Biochemist: The target is a bacterial molybdopterin synthase sulfur carrier subunit: MVKVKIPHFLRSKGEQEIELEATDIRELIEKLEERIHGVKSIIYDEKGDLNPFINIFVNDEDIRFLEGLDTKLKDGDKILIMPAIAGGDEN

The starting antibody Fv is: VH: DVQLQESGPSLVKPSQTLSLTCSVTGDSVGRGLWSWIRKFPGNRLEYMGFVDQIGKTNYNPSLKSRISITRDTSKNQYYLDLNSVTTEDTATYYCANQSFVYWGQGTLVTVSA VL: DIVLTQSPATLSVTPGNSVSLSCRASQSVIGMLHWYQQKSHESPRLLIKYADELVSGIPSRFSGSGSGTDFTLSINSVETEDFGMYFCQQSLSSTVTFGGGTKLEIK

Backbone model:
């Protein structure tokens, strides 16, 4: 089981963490789409690569510095899906 | 605070290469996505492209044969090169960070014979 | 490219009145739509991110709404410092595009 923190613009209300079973990021996104329609259209660009304005972190590491969409996941991993365009308030 | 500042020539002749530098303080150009945007006379904005956290680039297709965006993490700068300019490239050029909250002040580049 | 069409091109308003600015996308951008203000000789200033999220430090008289193809920026009780250009921008495509802008001016 992994914990996935979902950005506000993908939800109807509030912040949400979802627990899912997934062995890599691609599988995570497939299962996420089953719960949140349209998530794949935002996370993937028109070429099927990670949208450059979406960041995905596994245990605080950007998957672009790991194996990208093929990054493997383990039980207890914490996934953060975060929009790049932000108010700059937390940084 | 993150601060960005454009520098480069204010006048470029047609057919030459327009080259600009964005100097960044308060953050690393090796992290996140770093963009170039321009504003034409008449207030039209055009996104030109970016260099991302792993050094990959993405360019506006209208510019792809003429544009190059590069970075130097040791100087904490990133660069715009626009080849074969015409008078239609006269614009104010901005650099901006990943969040689009921090922009440079903009630099007017005029392309004129 | 995703074309963003802003209307009206110019909007004249007396301070204290409320206004709404329109942005329409040529195809759905879901909620990946952002609003900027730009005053003369200044850089663009992000106001609203992701259709309806107010950016920290932006006055609460600004708000955004919409999804898919139709988006609205609302300014409740316009103040004199609000006059200037307003742009929408989409980030669904890796080829980012901006709208043509709406000029907000004093009536």

Where do they meet?

Structural biologist: The antibody covers a hydrophobic patch of F9, I42, P52 and F53, reaching R64, F65 and the tail around I85 and A86. Those unprefixed residues are the target's; H: and L: mark the heavy and light chains, each numbered sequentially. All structures and binding effects here are computed, not measured.

Biochemist: What does the first step, H:L33V + H:Q53R + L:S91D, do?

Structural biologist: H:L33 touches P52 and F53, H:Q53 hydrogen-bonds to D62 and meets F65, and L:S91 rests against F53. The variant is far inferior by the score. Arginine forms a salt bridge with D62, but valine loses F53 and aspartate puts a charge against that ring. Either could be costly.

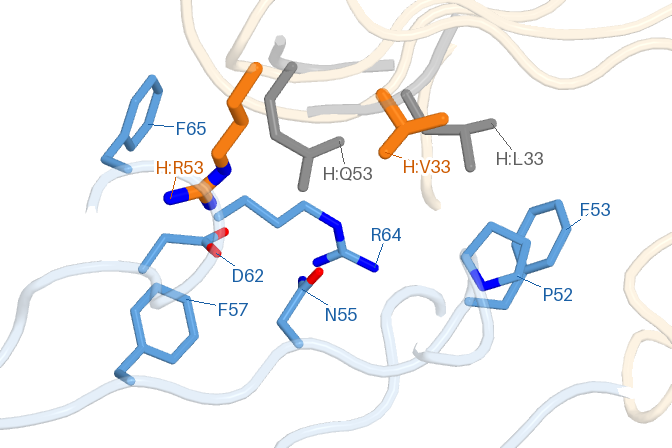
H:Q53R + H:L33V near P52, F53, D62 and F65, with old side chains gray, new ones orange and target residues blue. Dashes in these pictures mark polar contacts in a single prediction; only those that persist from model to model count as bonds in the text.

Biochemist: And L:S94N?

Structural biologist: The serine hydrogen-bonds to E46 and touches P52. The mutant is expected to be a weaker binder than the start. Asparagine keeps P52 but bonds to D45 instead, apparently a poor exchange.

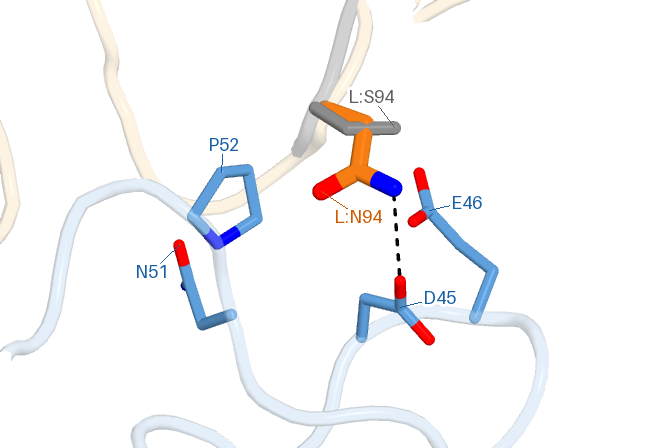
L:S94N beside D45, E46 and P52.

Biochemist: What about H:Q98E?

Structural biologist: The glutamine lies against A84. This mutation is superior by the score and gives us the current lead. Glutamate retains A84 and adds a hydrogen bond to N55, plausibly because its carboxylate is a better acceptor.

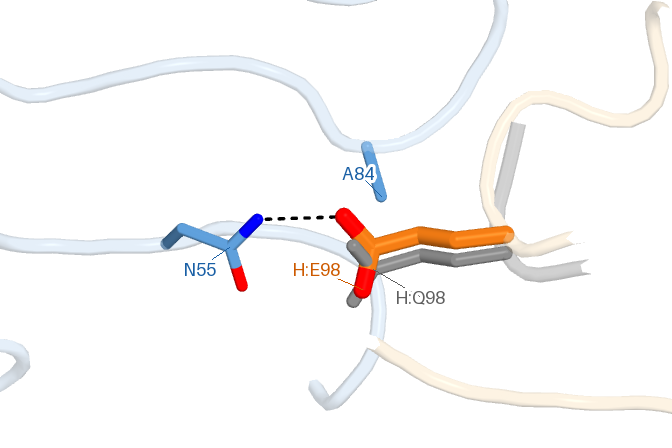
H:Q98E with N55 and A84.

Biochemist: How does H:Q53Y + H:F100W fare on that background?

Structural biologist: Here H:Q53 bonds to N55 and D62 and touches R64 and F65, while H:F100 contacts F53 and I85. A much weaker binder is expected. Tyrosine loses N55, and tryptophan makes no steady target contact, perhaps being too large for the space.

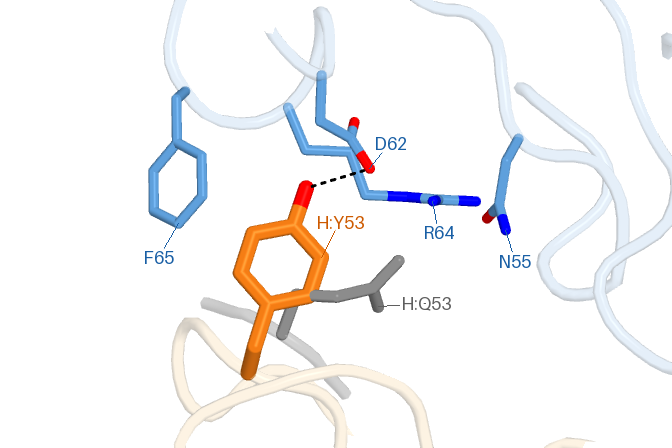
H:Q53Y among N55, D62, R64 and F65.

Biochemist: What happens with L:S91T?

Structural biologist: The serine touches F53. The variant is about level by the score, so it is not kept. Threonine's extra methyl group seems to fit, and the residue also reaches I85, without evident benefit.

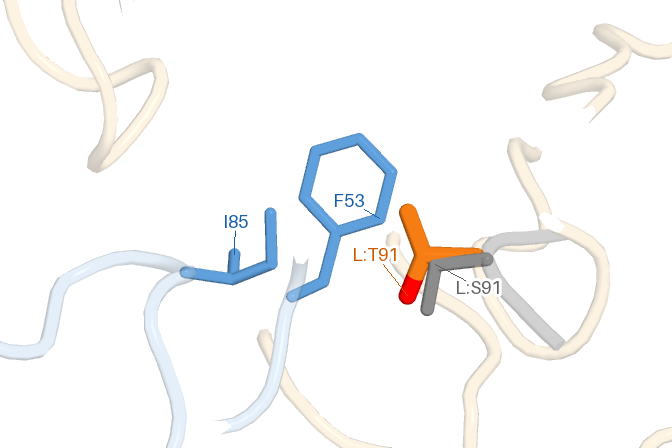
L:S91T with F53 and I85.

Biochemist: And H:L33I + L:I30L?

Structural biologist: H:L33 sits against P52 and F53, and L:I30 against S41 and I42. The pair is inferior by the score. Both isomers keep the same partners, so the contacts do not explain the drop.

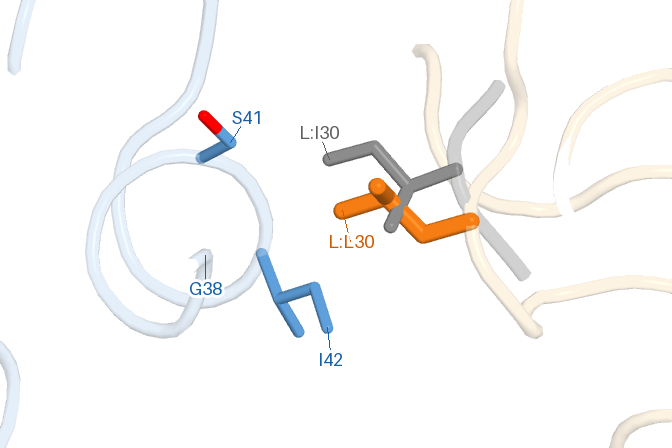
L:I30L near G38, S41 and I42.

Biochemist: What does H:S99N do?

Structural biologist: The serine lies along A86, the two backbones joined by a hydrogen bond. This mutant is expected to be a far weaker binder. Asparagine shifts to I85, the bond disappears, and H:V101 loses A86. The side chain probably governs how closely the backbones can align.

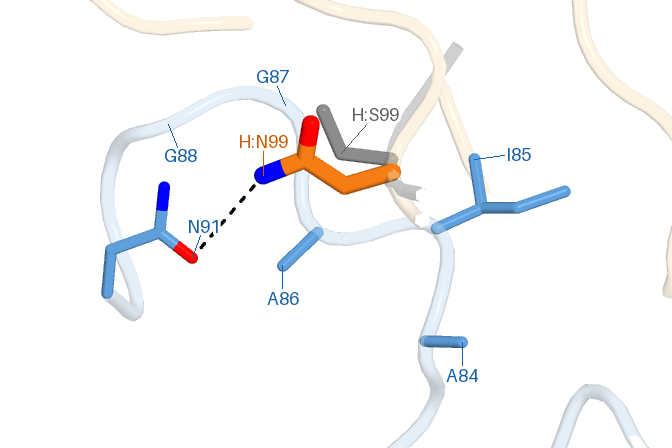
H:S99N alongside I85, A86 and G87.

Biochemist: How about H:L33Y + H:S99R + H:F100L?

Structural biologist: H:L33 contacts P52 and F53, H:S99 pairs with A86, and H:F100 meets F53 and I85. By the score, the result is far inferior. Tyrosine trades F53 for R64, arginine bonds to the backbone of A84 instead of A86, and leucine has no steady contact. Uncovering F53 may matter, though no single mutation can be blamed.

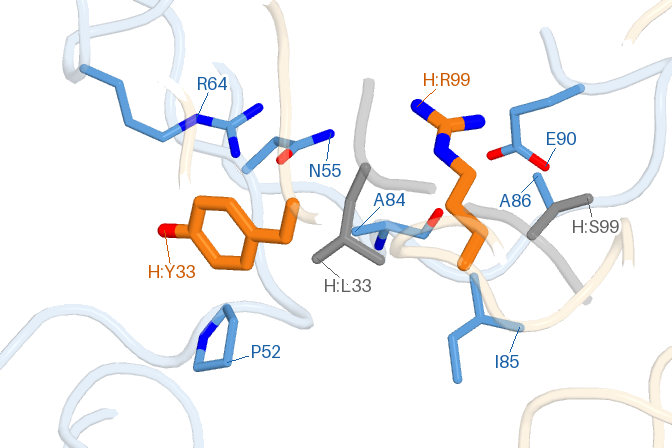
H:S99R + H:L33Y with P52, R64, A84 and A86.

Biochemist: And L:S91G?

Structural biologist: This removes the side chain touching F53. The expectation is a weaker binder. Glycine only grazes N51, and H:F100 loses I85, suggesting that a small side chain here supports the neighboring packing.

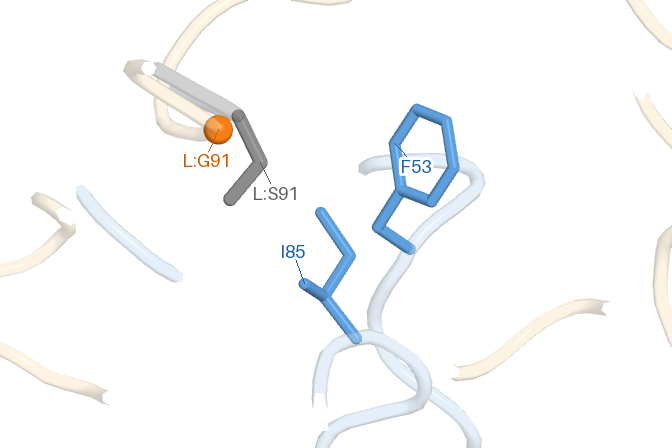
L:S91G near F53 and I85.

Biochemist: What comes of H:S99T + L:E53D + L:L92Y?

Structural biologist: H:S99 pairs with A86. L:E53 touches H8 and bonds to F9's backbone, close to the like-charged E90, while L:L92's backbone bonds to N51. Predicted binding is about unchanged, and the current lead stays. Threonine preserves the pairing, tyrosine adds S41, and L:K49 gains a salt bridge to D89, but aspartate scarcely reaches H8. Gains and losses may cancel.

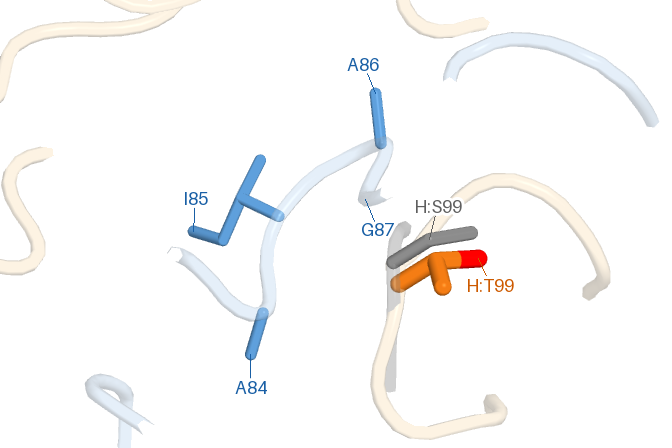
H:S99T beside I85, A86 and G87.

Biochemist: And L:Y50F?

Structural biologist: The tyrosine rests on F9, P83 and I85. This step roughly ties by the score and is not carried forward. Phenylalanine loses I85 but keeps F9 and P83, so the hydroxyl seems dispensable in this background.

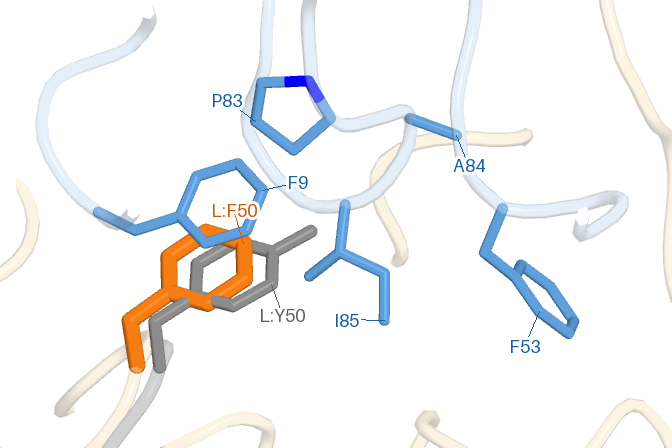
L:Y50F among F9, P83 and I85.

Biochemist: What about L:H34F?

Structural biologist: The histidine contacts I85. Its replacement is far inferior by the score. Phenylalanine still meets I85, but H:S99 and H:V101 both lose A86. A larger, nonpolar ring may displace the target's tail from the heavy chain.

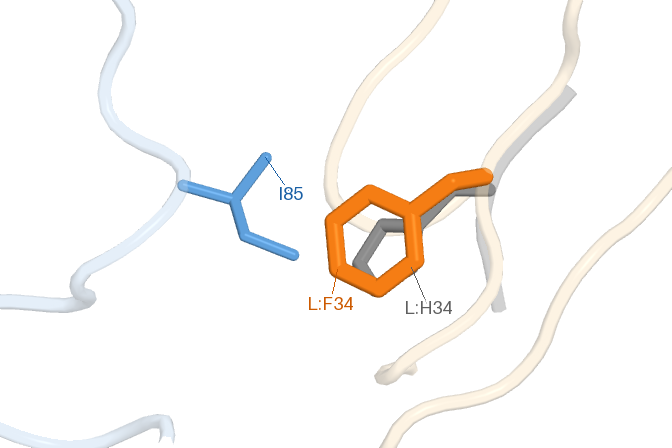
L:H34F next to I85.

Biochemist: And L:H34W?

Structural biologist: The same histidine against I85 is replaced, and a much weaker binder is expected. The complex cannot be modelled with confidence, so crowding by tryptophan is only a guess.

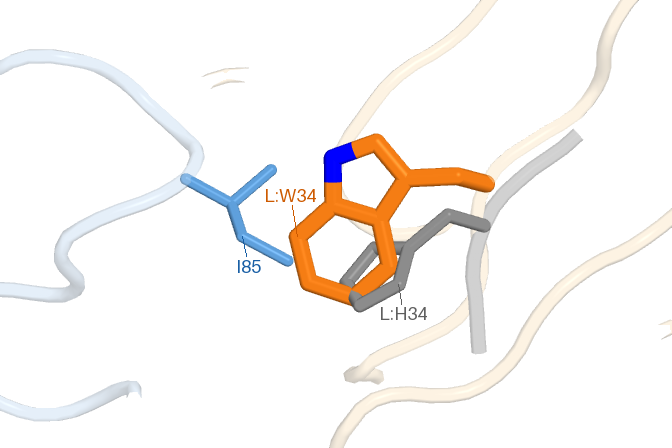
L:H34W with I85.

Biochemist: How does H:S99K compare?

Structural biologist: The serine provides the backbone pairing with A86. Lysine is inferior by the score. It merely brushes the tail and E90, and the pairing is gone, again suggesting that a longer side chain disturbs the alignment.

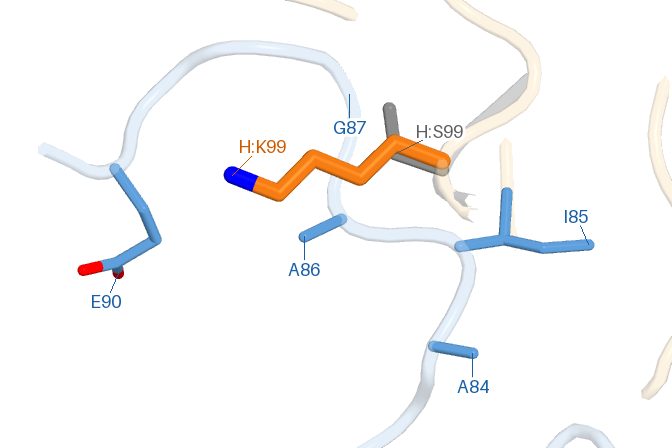
H:S99K near A86, G87 and E90.

Biochemist: What does L:I30Y + L:M32L + L:S91T do?

Structural biologist: L:I30 touches S41 and I42, L:M32 touches F9 and I42, and L:S91 meets F53. The combination is expected to be a stronger binder and becomes the current lead. Tyrosine adds G38 and a hydrogen bond to S41, leucine keeps methionine's partners, and threonine adds I85 and bonds to N51 through its backbone. Since L:S91T alone is neutral, the gain probably involves the other mutations.

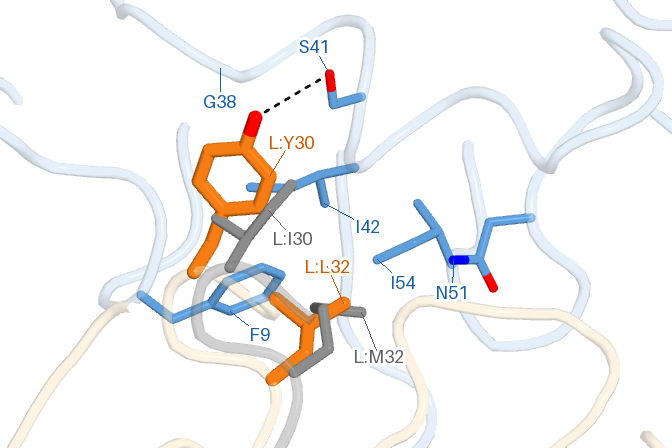
L:I30Y + L:M32L with F9, G38, S41 and I42.

Biochemist: And L:L32F + L:T91V from there?

Structural biologist: L:L32 contacts F9 and I42; L:T91 contacts F53 and I85 and bonds to N51. The score rates this pair far inferior. Phenylalanine adds I54, but valine loses F53 and N51, and H:S99 separates from A86. Added bulk or the missing hydroxyl could be responsible.

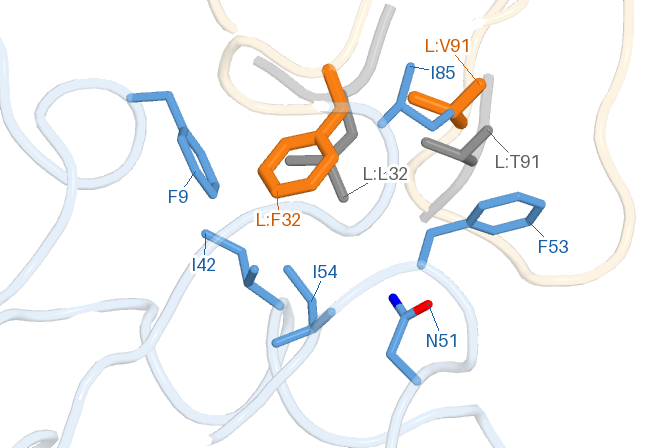
L:L32F + L:T91V among F9, I42, F53, I54 and I85.

Biochemist: What about H:V101G + L:G31V?

Structural biologist: H:V101 touches A86, while L:G31 has no steady partner. This step is superior by the score, and both mutations join the current lead. The new valine reaches F9. Glycine only skims G87 and G88, but H:S99 now hydrogen-bonds to G87 too. Extra room for the tail, better coverage of F9, or both may explain it.

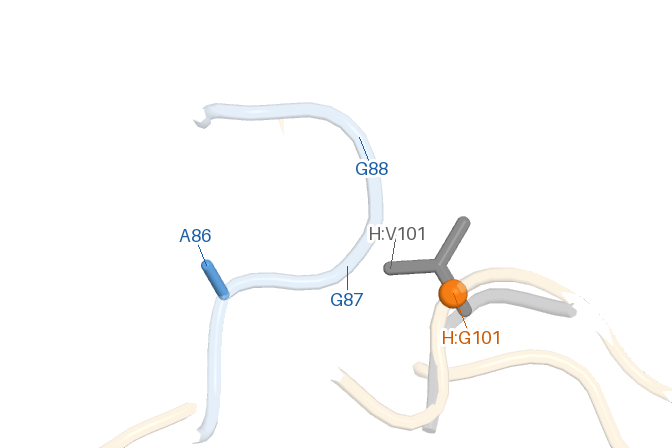
H:V101G beside A86, G87 and G88.

Biochemist: And H:L33M + L:L32E + L:L54M?

Structural biologist: H:L33 contacts P52 and F53, L:L32 contacts F9 and I42, and L:L54 hardly reaches D89. The variant is expected to be a weaker binder. H:M33 loses P52, L:M54 stays peripheral, and L:E32 sets a charge against F9 and I42, a plausible penalty on a hydrophobic surface.

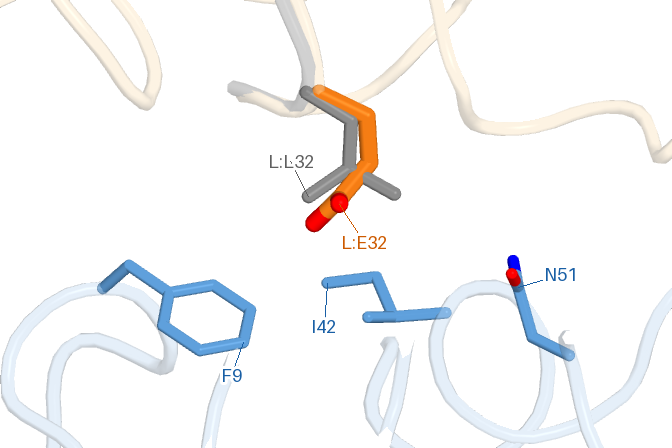
L:L32E near F9, I42 and N51.

Biochemist: Which design is best overall?

Structural biologist: The one carrying H:Q98E + H:V101G + L:I30Y + L:G31V + L:M32L + L:S91T. It is far superior to the start by the score, and its interface is predicted with confidence.

Its sequence is: VH: DVQLQESGPSLVKPSQTLSLTCSVTGDSVGRGLWSWIRKFPGNRLEYMGFVDQIGKTNYNPSLKSRISITRDTSKNQYYLDLNSVTTEDTATYYCANESFGYWGQGTLVTVSA VL: DIVLTQSPATLSVTPGNSVSLSCRASQSVYVLLHWYQQKSHESPRLLIKYADELVSGIPSRFSGSGSGTDFTLSINSVETEDFGMYFCQQTLSSTVTFGGGTKLEIK

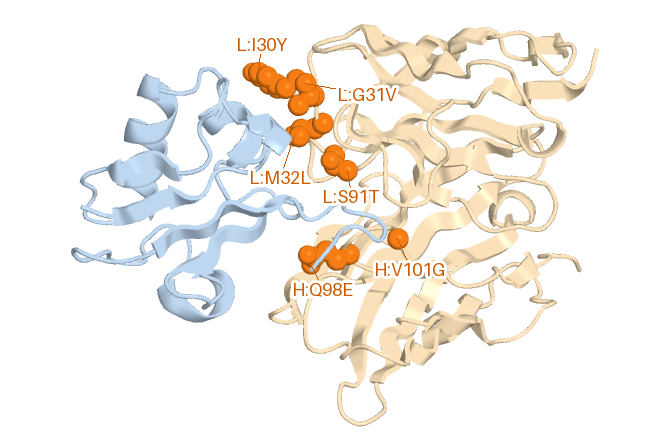
The final complex, with the target pale blue, the binder pale orange and side chains differing from the start as orange spheres.

Biochemist: So what does this target want from a binder?

Structural biologist: The predictions favor closely fitted, uncharged side chains at the center: H:L33, H:F100 and serine or threonine at L:91 around F53, with L:H34 against I85. F9 suits an aromatic ring at L:50 and aliphatic residues at L:31 and L:32. The tail is best served by a small hydroxyl-bearing residue at H:99 that allows backbone pairing with A86, perhaps helped by glycine at H:101.

Around that center, they favor hydrogen bonds from glutamate at H:98 to N55, serine at L:94 to E46 and tyrosine at L:30 to S41. Of the retained mutations, only H:Q98E shows a predicted gain on its own.

They argue against larger rings at L:34, asparagine or lysine at H:99, glycine at L:91 and asparagine at L:94. Less certainly, because the evidence comes from combined mutations, they also disfavor replacing H:L33, H:Q53 or H:F100, and putting acidic side chains against the hydrophobic patch.